Nanobody variants against a CRM domain-containing protein from the Asgard group

Target sequence: MKNDKDSVRIKITWQEPALMQIGKGGVSANIIEEAKRLLKKHQYMKVRILRSALGDSTKGDLLSSLCQKTGAKLDGFRGNTAVIYKTRQMQAFQ

Starting nanobody, with residues numbered sequentially rather than by an antibody scheme: QVQLVESGGGLVQPGGSLRLSCAASGFDIGFYVLAWFRQAPGKEREGVSWLEGWNDDTTYVDSVKDRFTISRHNANNTVYLQMNMLKPEDTAIYYCAASDADGSDYGESAFIYWGQGTQVTVSS

The predicted pose of the binder on its target:
Amino acid sequence: MKNDKDSVRIKITWQEPALMQIGKGGVSANIIEEAKRLLKKHQYMKVRILRSALGDSTKGDLLSSLCQKTGAKLDGFRGNTAVIYKTRQMQAFQ
Amino acid sequence: QVQLVESGGGLVQPGGSLRLSCAASGFDIGFYVLAWFRQAPGKEREGVSWLEGWNDDTTYVDSVKDRFTISRHNANNTVYLQMNMLKPEDTAIYYCAASDADGSDYGESAFIYWGQGTQVTVSS
């Protein structure tokens, strides 16, 4: 399936509060495990990236790392927030 | 570590075509806004086209619309600019650039990674 995201769910996710924040620890093991748990439950979530999470890194590198380690895809980002998703179909692939 | 390397520039006659390539290393272009800028002799550098790496949405300045096409190839981490119906006023150094800003600011100052540029000359 070329496009497995739900545009209605994405729109709603952008309008809701972020489900997690990433702070000065960056994409730590704890952050990865929490993100996996939330994606399993919600499939779609907004994440807030605190300035302290970046250090010498970029939002692009941070989000690339998070998505790679959780198996999620990026919908986009606005300022210091991003929406990522991992649908049930994506999770069934293992 | 981070590198953008442009290629494909050269001398071409008016009405001709060129395809520029920009090979990225050290980051995943799918998480960045990718762009081509150009600087003609004696002029300020200006944006030409933009591509959001995560959704492939594209934007062009009016002067190149319908003549230039920005695209990317995920497997190669490479951005392209297909330039058709070239005019003498397209003569410039073309730069590949990347930004981690959201899609609300496509200005030059939002771009953090830059290539060294490739010369395009359109002359008879």

All structures and binding effects described here were predicted by computation, and none was measured.

1. D57T/S99A/A101Y was made on the starting nanobody, the first template. Asp57 in CDR2 and Ser99 in CDR3 had no steady target contact, while Ala101 in CDR3 grazed the target's Phe77. The variant was expected to be a stronger binder and became the template. None of the new residues held a steady contact, and the binder's Asp102 lost its packing on target Arg78 and its hydrogen bond to the Gly79 backbone. The contacts therefore did not explain the gain, and no single substitution could be credited.

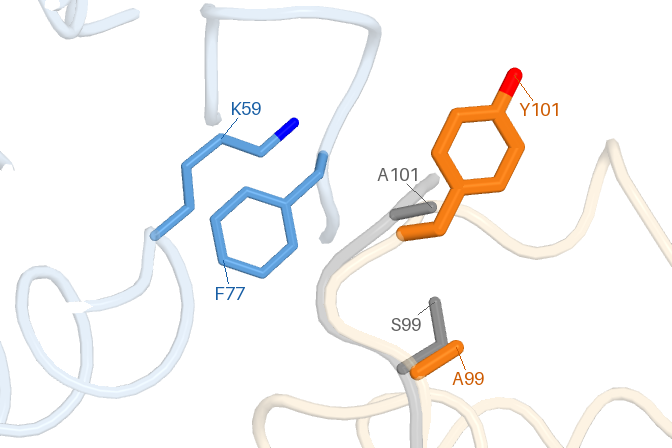
A101Y and S99A near target Lys59 and Phe77, with old side chains gray, new ones orange and target residues blue. Throughout, dashed lines are the polar contacts of just the one model drawn; only those that persist from model to model count as bonds in the text.

2. Y32E replaced a CDR1 tyrosine that packed on the target's Gly60 and hydrogen-bonded to Thr58 and Asp61, including the Asp61 backbone. The substitution was predicted to diminish binding greatly, and the template stayed. No reliable bound structure emerged. Glutamate probably failed to replace the ring's packing, and it would have brought a negative charge close to that of Asp61.

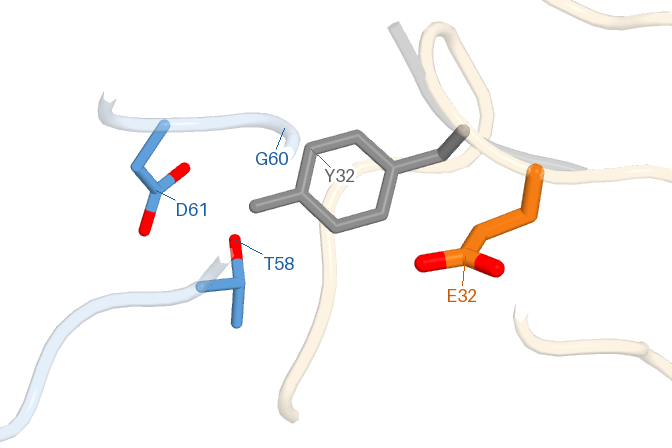
Y32E with target Thr58, Gly60 and Asp61.

3. I112S changed a CDR3 isoleucine that only brushed the target's Thr58. This variant was expected to be a much weaker binder and was set aside. Ser112 made no steady contact. So faint a lost contact hardly accounted for the effect; a larger side chain here may have helped support the CDR3 loop.

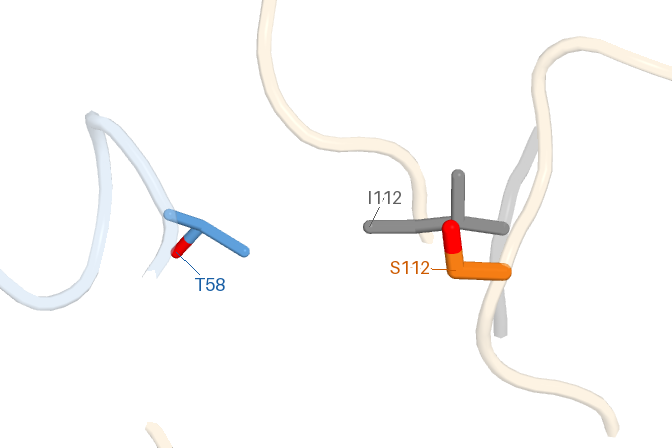
I112S beside target Thr58.

4. D100N/D102W altered two CDR3 aspartates. Asp100 packed on the target's Thr58 and Lys59 and hydrogen-bonded to the backbone of Lys59 and Gly60, whereas Asp102 had no steady contact in this template. Together the substitutions were predicted to diminish binding sharply, and neither was kept. The variant could not be placed on the target with confidence. Lys59 and Gly60 lie at the start of a helix, where exposed backbone NH groups suit a negatively charged acceptor, so neutral asparagine may have been a poorer partner. The bulky tryptophan could also have been responsible.

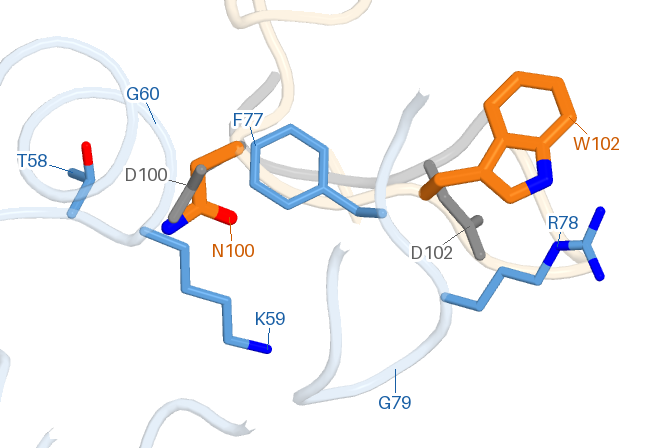
D100N and D102W with target Thr58 to Gly60 and Phe77 to Gly79.

5. D28Q/G30Y/D100M combined two CDR1 substitutions with one in CDR3. Asp28 and Gly30 lightly touched the target's Ser64 and Leu74, respectively, and Asp100 held the start of the helix. A far weaker binder was expected, so the template was unchanged. The binding orientation was uncertain. Methionine could not have reproduced the aspartate's hydrogen bonds, although replacing the flexible glycine might also have distorted CDR1.

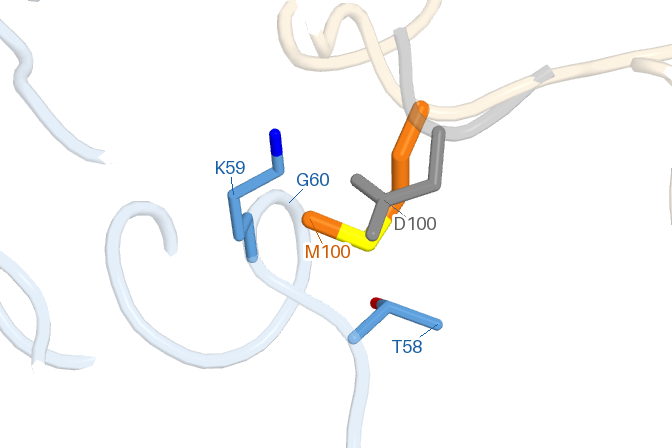
D100M with target Thr58, Lys59 and Gly60, the variant superimposed on the template's pose.

6. V33I added one methylene group to a CDR1 residue with no steady target contact. It was predicted to boost binding, and the variant became the template. Ile33 had no steady contact either, but the binder's Tyr101 now packed on target Gly79. The effect was probably indirect, with the larger side chain perhaps helping to seat CDR3 against the target.

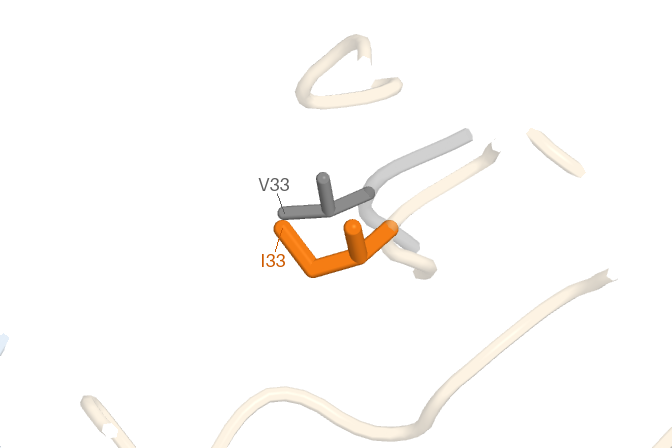
V33I, with no target residue near enough to be drawn.

7. F31A/Y32L replaced two adjacent aromatic residues in CDR1. Phe31 packed on Gly60, Leu63, Ser64 and Cys67 of the target helix and on Leu74 of the strand, while Tyr32 hydrogen-bonded to Thr58 and Asp61. The pair was predicted to diminish binding severely and was dropped. No dependable complex was obtained. Alanine was presumably too small to cover the largely nonpolar patch, and leucine had no hydroxyl for hydrogen bonding, but their separate costs were unknown.

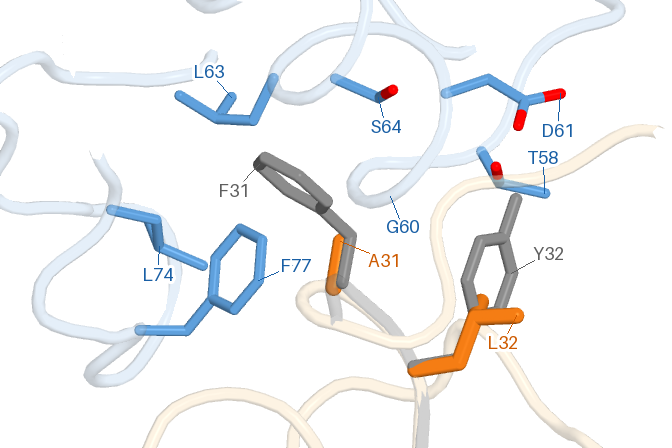
F31A and Y32L superimposed on the template's pose, with target residues including Thr58, Gly60, Asp61, Leu63 and Leu74.

8. F31L/D100G/Y101F changed three contacting residues. Phe31 bridged the target's helix and strand, and Asp100 bonded to the start of the helix. Tyr101 by now packed on target Phe77, Arg78 and Gly79 and hydrogen-bonded to Lys59 through its own backbone. The variant was expected to be a much weaker binder and was not adopted. Its position on the target was unresolved. It had lost a ring, a carboxylate and a hydroxyl at once, so the result did not show whether leucine at 31 or phenylalanine at 101 would be tolerated alone.

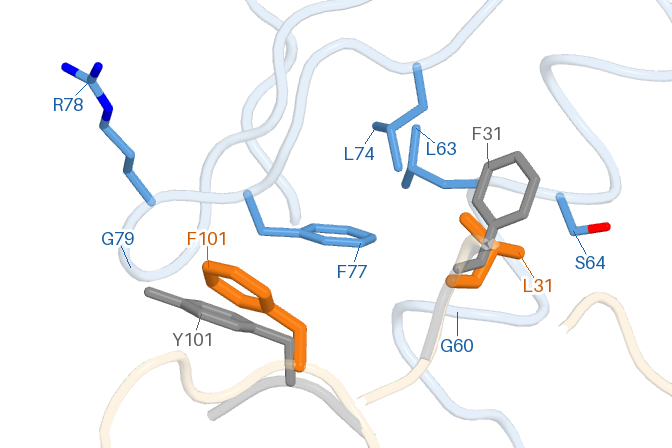
F31L and Y101F superimposed on the template's pose, with target residues including Leu63, Leu74, Phe77, Arg78 and Gly79.

9. D102S/I112K replaced two CDR3 residues at the edge of the interface, where Asp102 just reached the target's Lys59 and Ile112 just reached Thr58. A stronger binder was expected, and this variant took over as the template. Ser102 had no steady contact and Lys112 still only grazed Thr58, but the binder's Tyr101 gained a hydrogen bond to the target's Gly79 backbone. One or both substitutions may have let the loop settle more favorably. Unlike serine in variant 3, lysine kept a long aliphatic stretch at 112, which might explain why it was accommodated.

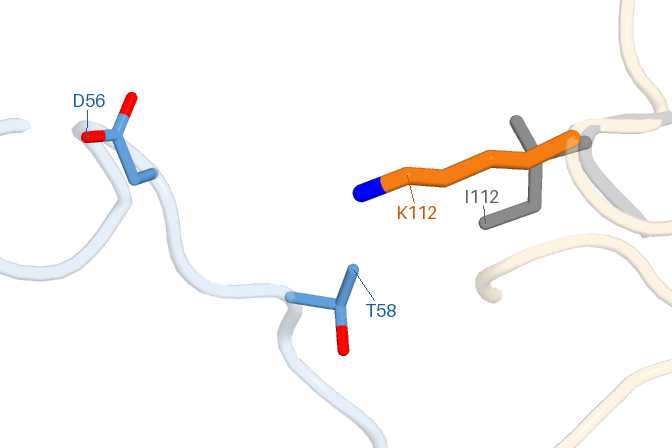
I112K near target Asp56 and Thr58.

10. Y101R exchanged the tyrosine that packed on target Phe77, Arg78 and Gly79 and hydrogen-bonded to the Gly79 backbone. The substitution was predicted to diminish binding substantially, and the template kept its tyrosine. Arg101 found no steady contact, and the binder's Asp100 lost its bond to the target's Gly60 backbone. The binder's Trp54 gained packing and a hydrogen bond to the backbone at target Asp75, evidently without making up the difference. Losing the ring was the likely cause, perhaps compounded by positive charge near the target's Lys59 and Arg78.

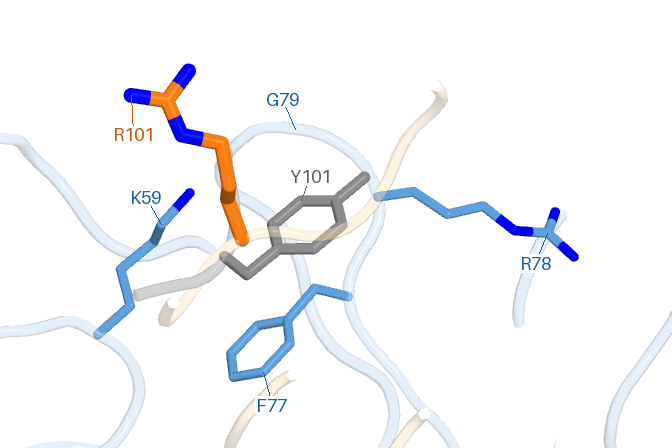
Y101R with target Lys59, Phe77, Arg78 and Gly79.

11. D100N/Y101R changed both the aspartate at the start of the target helix and the tyrosine lying on Phe77 to Gly79. This variant was expected to be a far weaker binder and was discarded. It had no well-defined binding mode, whereas Y101R alone had retained one. That difference suggested a role for the charge of Asp100, though the arginine was already enough for a large predicted loss.

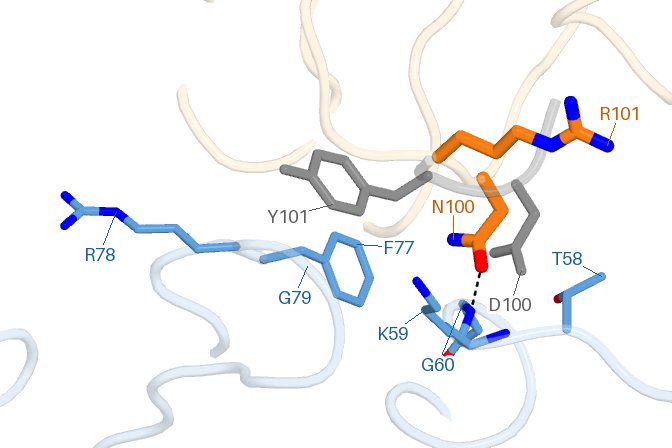
D100N and Y101R with target Thr58 to Gly60 and Phe77 to Gly79.

12. W54F put a smaller aromatic ring in CDR2, where Trp54 packed on Leu74, Gly76 and Phe77 of the target strand. Binding was predicted to be greatly diminished, so tryptophan stayed. The variant had no trustworthy placement on the target. Because glycine has no side chain, Gly76 probably left a flat stretch of strand that a broad indole covered better than a single ring could.

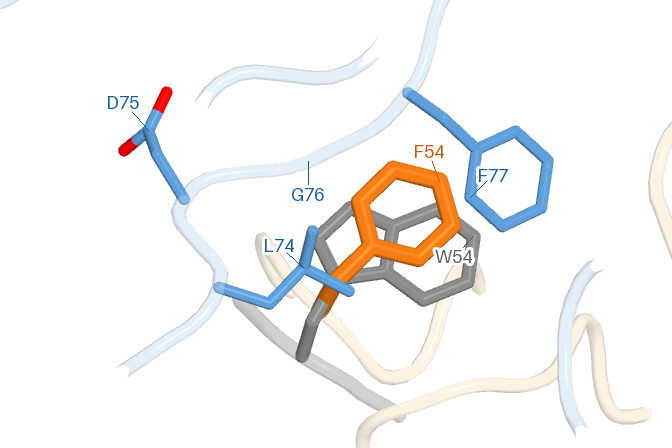
W54F against target Leu74, Asp75, Gly76 and Phe77.

13. D28F/D100E replaced Asp28, in marginal contact with the target's Ser64, and Asp100, bonded to the backbone of target Lys59 and Gly60. The variant was expected to be a considerably weaker binder and was not carried forward. Its bound structure was uncertain. Glutamate kept the charge, but its extra methylene may have pushed the carboxylate out of position. A contribution from Phe28 could not be excluded.

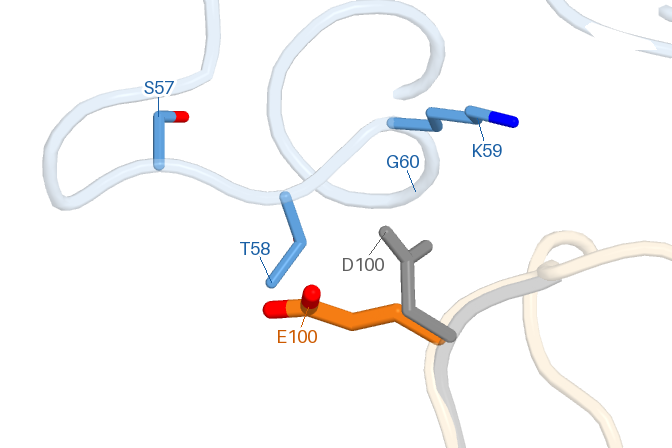
D100E with target Ser57 to Gly60, the variant superimposed on the template's pose.

14. Y101S put a small hydroxyl-bearing residue in place of the tyrosine that spanned target Phe77 to Gly79. It was predicted to diminish binding markedly, leaving the template in place. Ser101 packed on Phe77 and hydrogen-bonded to target Lys59 through its own backbone, and the binder's Lys112 now packed on Thr58, but position 101 no longer reached Arg78 or Gly79. Since serine is neutral, the missing ring and its reach offered an explanation common to this variant and Y101R.

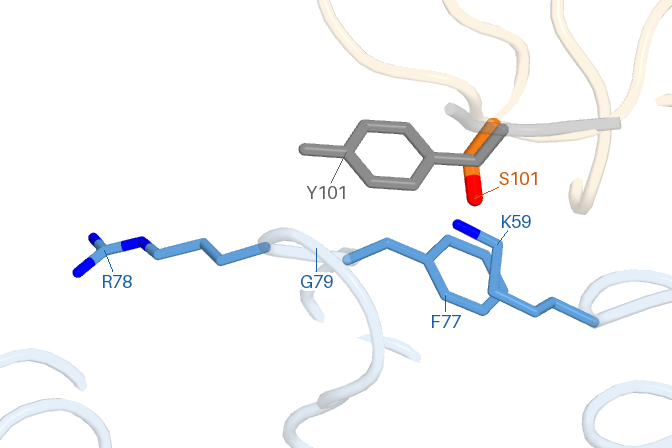
Y101S with target Lys59, Phe77, Arg78 and Gly79.

15. D28T/D100L/S102F changed Asp28, which skimmed the target's Ser64, Asp100, which held the start of the helix, and Ser102, which had no steady contact. A much weaker binder was expected, and all three substitutions were left behind. No convincing complex was predicted. A leucine side chain could not accept hydrogen bonds from the target backbone, a plausible cause, although the other substitutions were not tested separately.

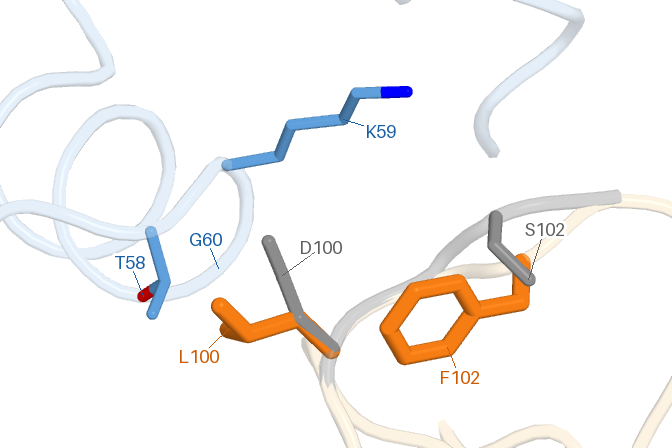
D100L and S102F with target Thr58, Lys59 and Gly60, the variant superimposed on the template's pose.

16. Y101K introduced a flexible, positive side chain where tyrosine packed on target Phe77 to Gly79 and bonded to the Gly79 backbone. The substitution was predicted to diminish binding heavily and was not kept. Lys101 only brushed Phe77, and the binder's Asp100 lost its packing on target Lys59 and its bond to Gly60. The binder's Trp54 gained a hydrogen bond to the Asp75 backbone, and Ser102 packed on Phe77 and bonded to its backbone. As with arginine and serine, contacts gained elsewhere apparently could not replace the ring.

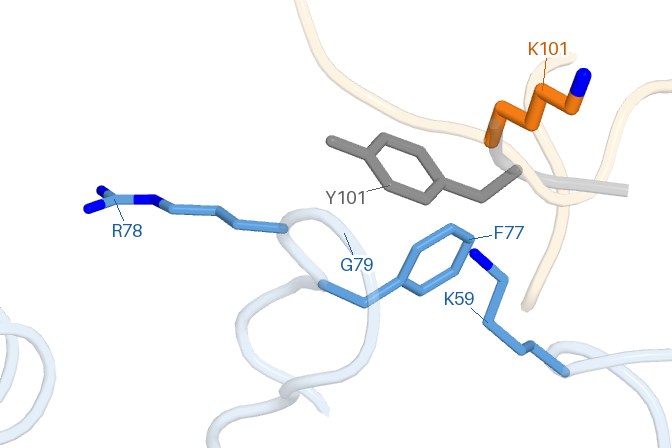
Y101K with target Lys59, Phe77, Arg78 and Gly79.

The best design was variant 9, carrying V33I/D57T/S99A/A101Y/D102S/I112K. It was expected to be a far stronger binder than the starting nanobody, and its interface was predicted with confidence.

Final sequence: QVQLVESGGGLVQPGGSLRLSCAASGFDIGFYILAWFRQAPGKEREGVSWLEGWNDTTTYVDSVKDRFTISRHNANNTVYLQMNMLKPEDTAIYYCAAADYSGSDYGESAFKYWGQGTQVTVSS

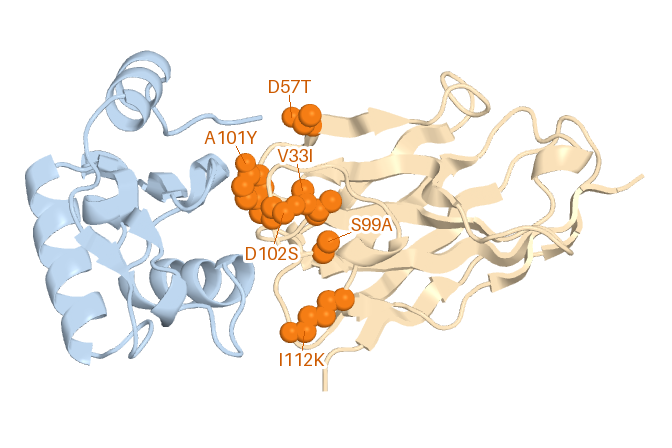
The whole final complex, with the target pale blue, the binder pale orange and side chains that differ from the start as orange spheres.

The predictions favored a binder that gripped the target's helix and strand through five residues. On the helix side, Phe31 supplied a nonpolar ring across Gly60, Leu63, Ser64, Cys67 and the strand's Leu74. Tyr32 combined packing on Gly60 with hydrogen bonds to Thr58 and Asp61, and Asp100 offered a short acidic side chain to the backbone of Lys59 and Gly60. Along the strand, Trp54 laid a broad ring over Leu74, Gly76 and Phe77, while Tyr101 covered Phe77 to Gly79 and bonded to the Gly79 backbone. Single substitutions supported the importance of binder positions 32, 54 and 101. The case for Phe31 and Asp100 was less direct, as they were only changed alongside other residues.

Around this core, the predictions favored isoleucine at binder position 33 and, as a pair, serine at 102 with lysine at 112, both changes coinciding with added Tyr101 contacts. They argued against glutamate at 32, a smaller ring at 54, a small or positively charged residue at 101, serine at 112, and every combination tried that removed Phe31 or Asp100.